The target was 2-amino-4-hydroxy-6-hydroxymethyldihydropteridine pyrophosphokinase from Gammaproteobacteria.

Target sequence: MPTLPTVIAYIGLGSNLGDPHTQLRTAFEELDALPQSGCLAYSSLYRSAPMGSVDQPDFINAVLALETTLTPEALLGACQRLEQAHQRVRGEHWGPRTLDLDVLMYGDLRINTINLTIPHPGLYERNFVLYPLAEVAASVSPDLQVPGAFSQEGSQEVSEKESQERPLTVALQDLLANCERGELEKLS

Starting minibinder sequence: MSPYEELRDHPDPGAPIAARKLERAVEEAPPGERVRAVEEVLRRLGFPRLLKDPRVQALIARILRRAQ

This is the structural model for those sequences.
């Protein structure tokens, strides 16, 4: 097999449907089993309140570090197929989420296409992303640097700035230090 | 019962992952290399709390006995 560069991708996982622990446990195994991939580390499970709503169940969230030679697009496609398979098992259409998989980071790349934004926009401020990500990074990449966020305002003006300026990175520990834990609860 | 089946209901989500990696290491290792292969998997796993779990320790001990 050709030797492609191996990268570390960080995958965010979330579920708030009936048995979210089982959804996430199954997803960990499925991610480890992806072609050209293997799990390096995983976080504890965390419980968080749903954003902006009291009429949904709490989420269970986690992060997994995946060693992979899949391209960012192939990895996204694999995650989408796993999400779809979990929805089909339950048969629900439009409702609480059975499984969400987000590509949070892929090595040190910055990608901003219609279908894929890396680093994931939720990484920079969401406690249910940052806390499990920091837990995983402690064993995988203790000095993890996160590329700067993309702006979504004024697409033409934003595109010119992004193409002409290399955004600074930010240490994951600095993002974490500025992110309140709130009611986020680390489980087992 | 396979290691995977023993650990699939373990509260730590890494337990079935570790079980599968250990099974594969034994299956794929050349004769005489199985103990080393198992030890390498254990060294590479970033699962320190899991490796202290008594059920997991008992499983590892059984795998190593069979790997000799």
């Amino acid at each position: 097999m050709p030797t492609l560069p191996t990268v570390i991708a960080y995958i965010g996982l979330g579920s708030n449907l009936g048995d979210p622990h089982t959804q996430l446990r199954t997803a960990f195994e499925e991610l480890d089993a992806l072609p050209q991939s293997g799990c390096l580390a995983y976080s504890s499970l965390y419980r968080s309140a749903p954003m902006g709503s009291v009429d949904q169940p709490d989420f269970i969230n986690a992060v997994l570090a995946l060693e992979t030679t899949l391209t960012p697009e192939a990895l996204l496609g694999a995650c989408q197929r796993l999400e779809q398979a979990h929805q089909r098992v339950r048969g629900e259409h439009w409702g609480p989420r059975t499984l969400d998989l987000d590509v949070l980071m892929y090595g040190d790349l910055r990608i901003n296409t219609i279908n894929l934004t890396i680093p994931h926009p939720g990484l920079y401020e969401r406690n249910f992303v940052l806390y499990p990500l920091a837990e995983v990074a402690a064993s995988v990449s203790p000095d993890l640097q996160v590329p700067g966020a993309f702006s979504q305002e004024g697409s033409q003006e934003v595109s010119e700035k992004e193409s002409q300026e290399r955004p600074l990175t930010v240490a994951l520990q600095d993002l974490l230090a500025n992110c309140e834990r709130g009611e986020l609860e680390k489980l087992s | 019962m396979s290691p995977y089946e023993e650990l699939r209901d373990h509260p730590d989500p890494g337990a079935p992952i570790a079980a599968r990696k250990l099974e594969r290491a034994v299956e794929e290792a050349p004769p005489g290399e199985r103990v080393r292969a198992v030890e390498e998997v254990l060294r590479r796993l970033g699962f320190p709390r899991l490796l202290k779990d008594p059920r997991v320790q008992a499983l590892i001990a059984r795998i190593l006995r069979r790997a000799q």

Every structure and effect on binding here was computed by a predictive model rather than measured.

The first variant made three edits to the binder: Y to R at position 4, R to A at 20 and K to E at 21. Predicted affinity decreased sharply, and the starting design remained the template, the best design so far. Binder Y4 had hydrogen-bonded to target E29, while R20 and K21 formed salt bridges with target E29 and D32. The variant could not be placed reliably, plausibly because it removed positive charges facing this acidic patch and added a negative one.

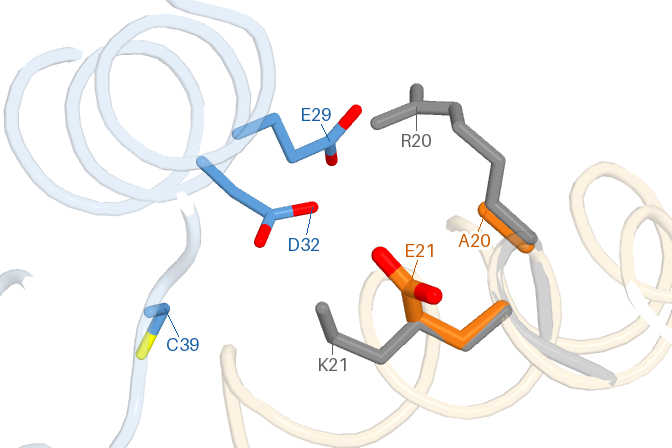
R to A at 20 and K to E at 21 on the earlier pose, with old side chains gray, new ones orange and target E29, D32 and C39 blue. The close-ups each come from a single predicted structure, whose polar contacts are dashed; the text follows the consensus of the predictions, so the two can differ.

Changing P to S at position 16, in the binder's second helix, left predicted affinity about the same. Proline had rested against target E29, and serine hydrogen-bonded to it instead. Binder Y4 lost its own hydrogen bond to that glutamate, suggesting an even trade. The template kept proline.

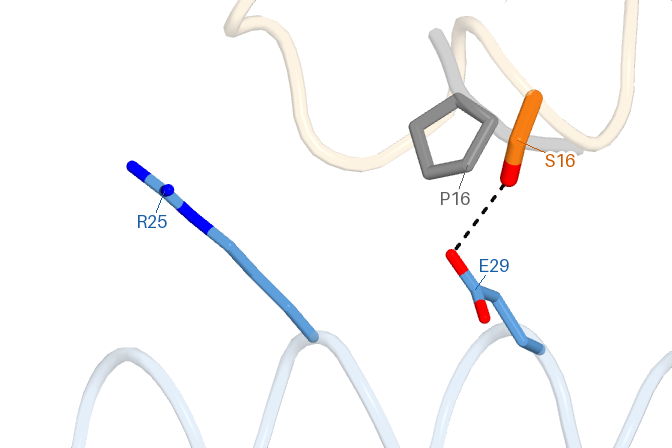
P to S at 16, with target R25 and E29.

With L to F at position 45, in a binder loop, predicted affinity increased. Leucine had made no lasting contact, whereas the larger ring reached target C39, L40 and Y42, probably burying more nonpolar surface. Binder P13 also gained contact with target L45, though binder F47 lost touch with target C39. This became the template.

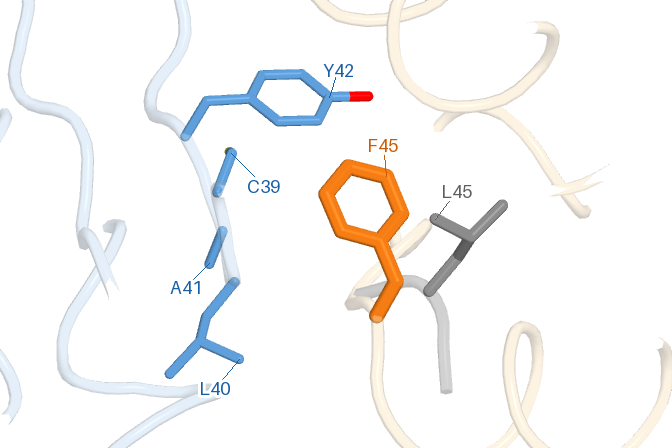
L to F at 45, with target C39, L40, A41 and Y42.

Next came F to V at position 45, which increased predicted affinity and was carried forward. Of the ring's partners, valine kept only target C39, so local packing does not explain the gain. Changes elsewhere may have helped: binder R8 gained a salt bridge to target E29 and binder P16 met target R25, although binder Y4 and K21 lost hydrogen bonds.

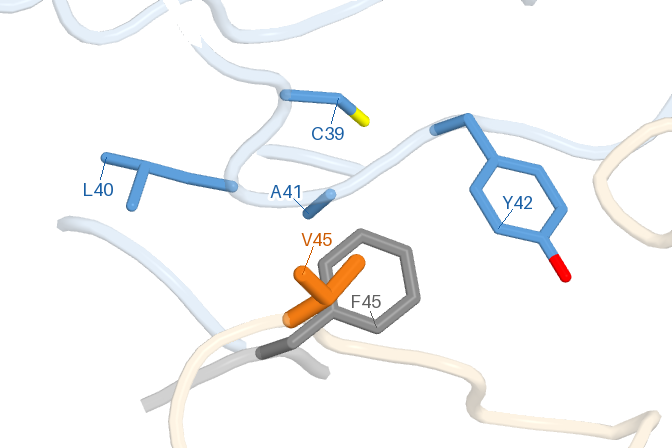
F to V at 45, with target C39, L40, A41 and Y42.

Editing F to M at position 47 decreased predicted affinity, so phenylalanine stayed. Both side chains lay against target Y42, but with methionine, binder V45 lost contact with target C39. The rigid ring may have supported this loop better than a flexible chain.

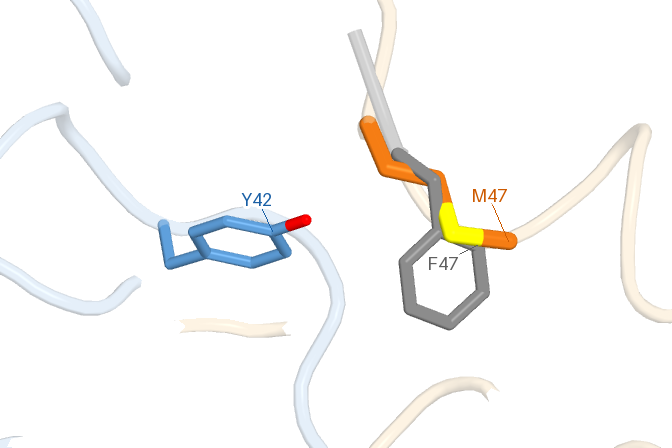
F to M at 47, with target Y42.

Another variant combined P to D at position 11, A to W at 15 and I to H at 17. Predicted affinity fell steeply, and none was kept. Binder P11 had made a backbone hydrogen bond to target R25, which A15 only grazed, and I17 had nestled against target F28, D32 and C39. No dependable pose emerged, leaving a looser loop, added bulk and lost hydrophobic packing all possible causes.

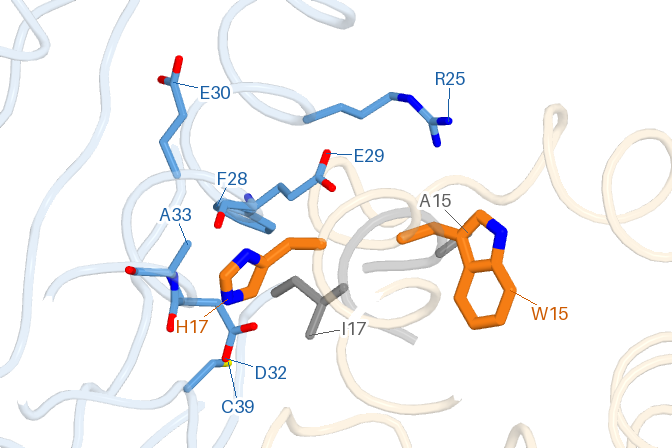
I to H at 17 and A to W at 15 on the earlier pose, with target residues including R25, F28, D32 and C39.

For I to V at position 60, in the binder's fifth helix, predicted affinity decreased and the template stood. Neither residue consistently touched the target, yet the backbone hydrogen bond between binder G46 and target L40 disappeared. The effect was presumably indirect, perhaps through the binder's internal packing.

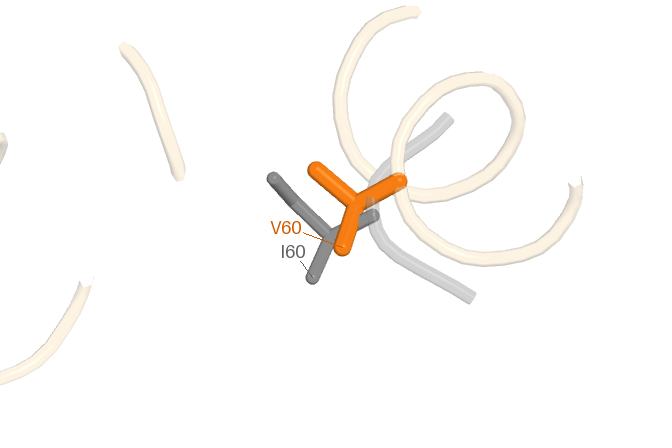
I to V at 60, with no target residue close enough to draw.

Together, I to V at position 17, V to F at 45 and G to K at 46 increased predicted affinity, giving a new template. Binder V17 kept isoleucine's partners and added target E29, and F45 again reached target L40 and Y42. Binder K46 preserved the backbone bond to target L40 while leaning on A41. Binder K21 also gained packing and a hydrogen bond at target C39. The fit appeared broader, but no single edit can take the credit.

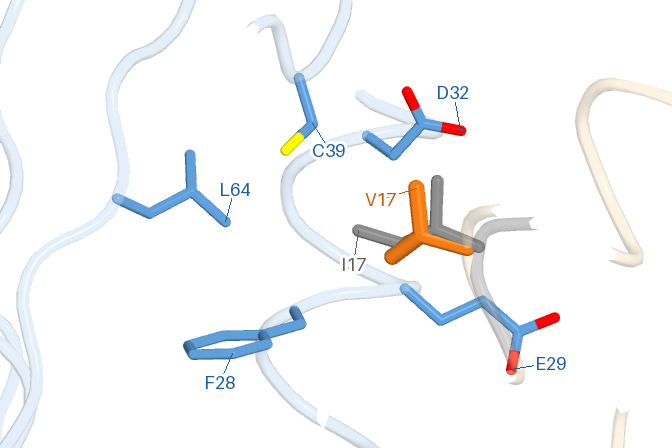
I to V at 17, with target F28, E29, D32, C39 and L64.

Going from F to W at position 45 decreased predicted affinity, and the edit was dropped. Tryptophan retained target L40 and Y42 but lost C39, and binder P13 came away from target Y42. The double ring may have been too bulky to settle in the same way.

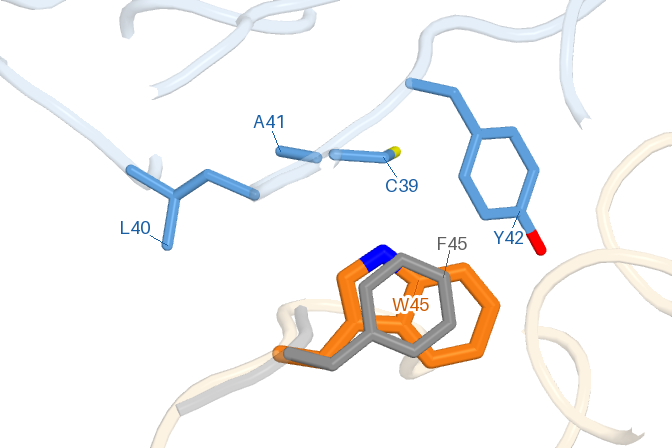
F to W at 45, with target C39, L40, A41 and Y42.

The edit K to R at position 21 brought a large decrease in predicted affinity, so lysine stayed. Arginine preserved the salt bridge to target D32, but not lysine's packing against D32 and C39 or its hydrogen bond to the C39 backbone. Binder V17 and F45 lost contacts too. This helix position apparently depended on shape as well as charge.

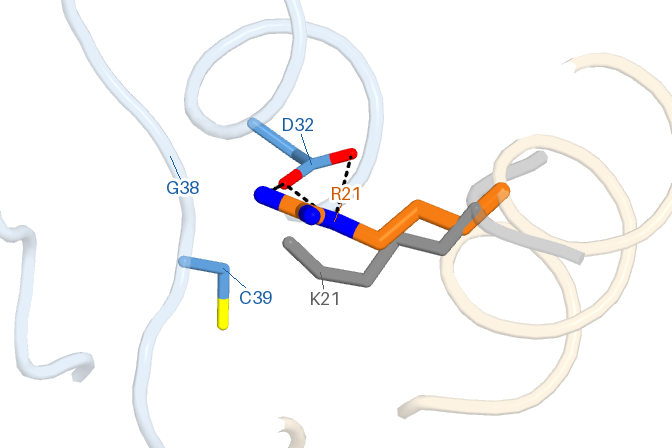
K to R at 21, with target D32, G38 and C39.

With R to Q at position 8, P to N at 11 and R to K at 20, predicted affinity decreased and the template was unchanged. Binder Q8 and N11 kept backbone bonds to target R25, but position 8 lost its salt bridge to target E29 and position 11 its bond to target H21. Binder R20 had by now paired with target D32 and lain along E29 and A33, whereas lysine found no stable partner. Binder R49 also lost its salt bridge to target E135, so weaker charge pairing was a likely contributor.

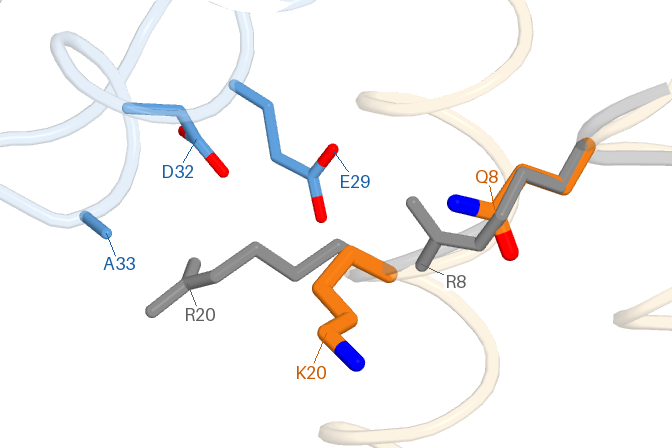
R to Q at 8 and R to K at 20, with target E29, D32 and A33.

On its own, R to N at position 8 greatly decreased predicted affinity and was discarded. The backbone bond to target R25 survived, but short, neutral asparagine could not replace the salt bridge to target E29. The binder shifted, and its R20 lost target D32 and A33, suggesting that R8 helped set the orientation from the first helix.

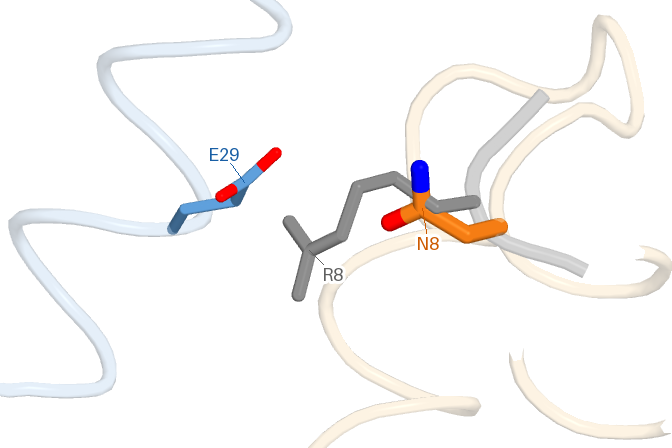
R to N at 8, with target E29.

A variant carrying D to Y at position 12, G to W at 14 and F to Y at 45 had far lower predicted affinity and was set aside. Binder D12 had hydrogen-bonded to target R25 and Y42, G14 had skimmed target F28 and Y42, and F45 had covered target C39, L40 and Y42. Larger rings might have crowded that tyrosine, but there was no trustworthy pose to confirm it.

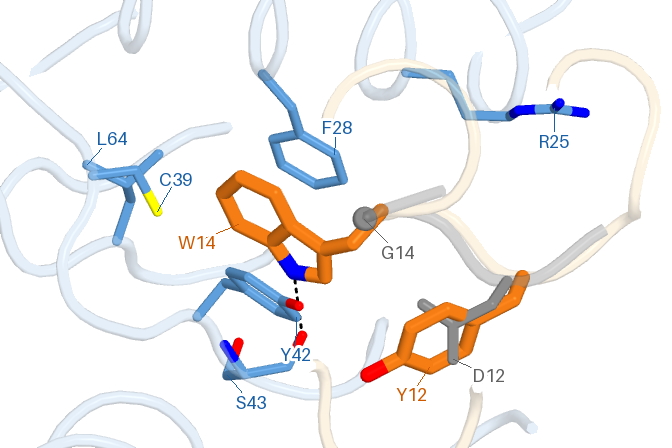
G to W at 14 and D to Y at 12, with target residues including R25, F28 and Y42.

Combining G to R at position 14, F to N at 47 and R to E at 49 sharply decreased predicted affinity, leaving the template in place. Binder G14 and F47 had both been near target Y42, while R49 had hydrogen-bonded to target S44 and paired with E135. The new pose was uncertain, so crowding, lost aromatic packing and repulsion between glutamates remained only candidate explanations.

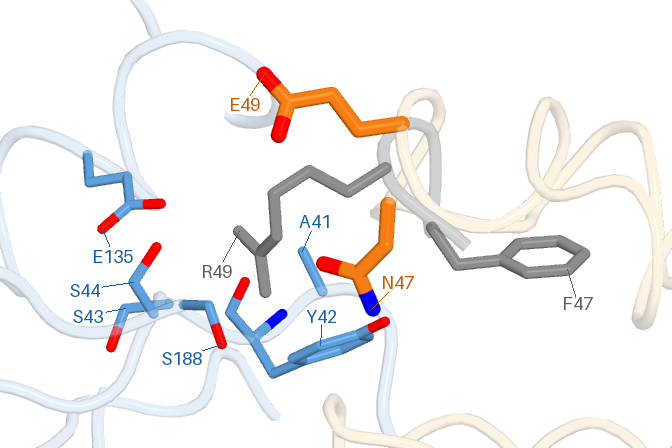
R to E at 49 and F to N at 47 on the earlier pose, with target residues including Y42, S44 and E135.

After P to V at position 13, predicted affinity dropped steeply, so proline was retained. This loop residue had fitted against target F28, Y42 and L45, but valine touched only Y42. The binder moved, and its P16 and R20 lost packing against target E29 and A33, respectively.

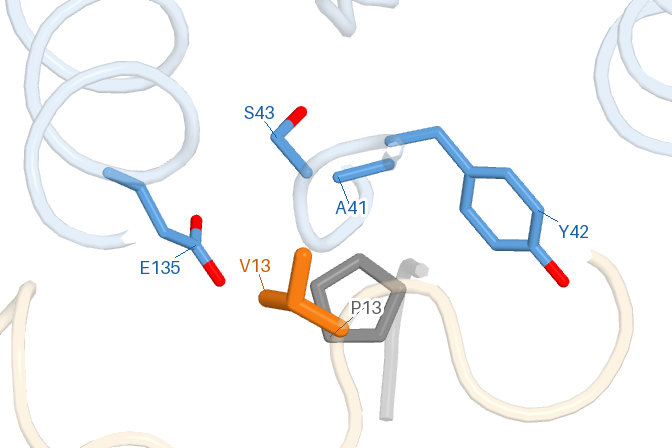
P to V at 13, with the old binder laid onto the new pose beside target A41, Y42, S43 and E135.

Changing P to I at position 13 greatly decreased predicted affinity and was not adopted. Here the binder had no convincing placement at all. Since valine and isoleucine are both nonpolar, proline's compact ring and constrained backbone probably mattered beyond hydrophobicity alone.

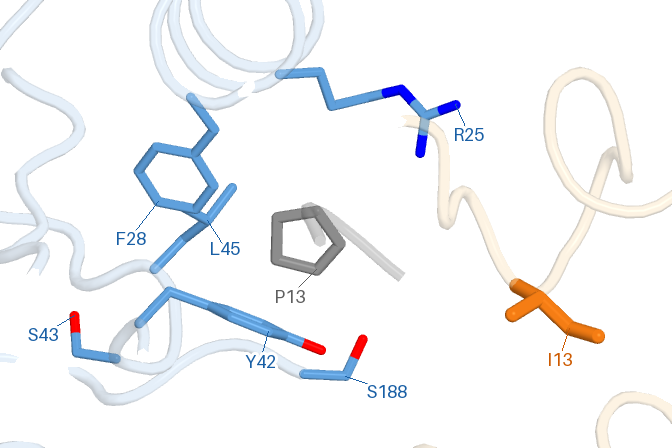
P to I at 13 on the earlier pose, with target residues including F28, Y42 and L45.

The edits D to K at position 12, V to I at 17 and L to Q at 50 produced a large decrease in predicted affinity and were not kept. No reliable pose was available to explain it. Isoleucine had served at 17 in earlier templates, and binder L50 had only brushed target Y42. Reversing the charge of binder D12, a hydrogen-bond partner of that tyrosine, was one suspect, though a polar residue at 50 might also have unsettled the fourth helix.

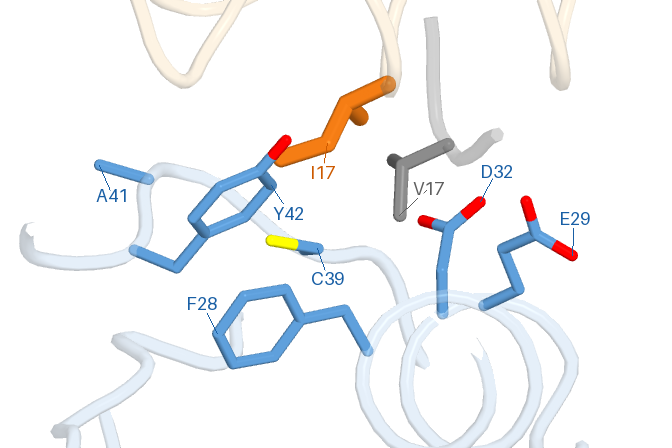
V to I at 17, with target residues including F28, E29, D32 and C39.

With F to G at position 45, K to G at 46 and P to L at 48, predicted affinity decreased sharply, and the template held. The glycines made only glancing contact, giving up the ring's packing, the backbone bond to target L40 and the contact with target A41. Position 48 had no stable target partner either way. Lost surface and a floppier loop probably outweighed new contacts from binder R20 and R49.

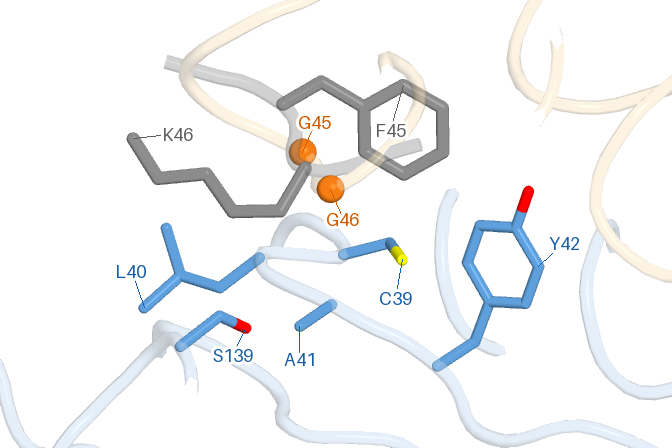
F to G at 45 and K to G at 46, with target C39, L40, A41, Y42 and S139.

The best design overall differed from the start by I to V at position 17, L to F at 45 and G to K at 46. Its predicted affinity was far higher, and its interface was modelled with confidence.

Final sequence: MSPYEELRDHPDPGAPVAARKLERAVEEAPPGERVRAVEEVLRRFKFPRLLKDPRVQALIARILRRAQ

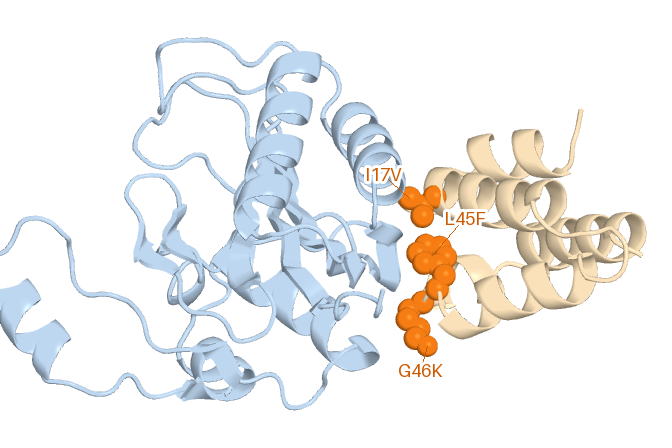
The whole final complex, with the target pale blue, the binder pale orange and side chains that differ from the start as orange spheres.

The predictions favored a binder that met the target's acidic residues with particular positive side chains: arginine at 8 for E29, and arginine at 20 and lysine at 21 for D32. Binder R44 and R49 added salt bridges to target E67 and E135, though neither was tested alone. Around target F28, C39 and Y42, the preferred binder residues were proline at 13, a branched nonpolar residue at 17, phenylalanine or valine at 45 and phenylalanine at 47. Backbone hydrogen bonds ran from binder positions 8 and 10 to 12 to target R25, and from 46 to target L40, while binder D12 bonded to target Y42.

The predictions argued against removing those charges, putting tryptophan at 45 or stripping that loop down to glycines. They also disfavored some mild-looking edits: valine or isoleucine at 13, arginine at 21, methionine at 47 and, away from the interface, valine at 60.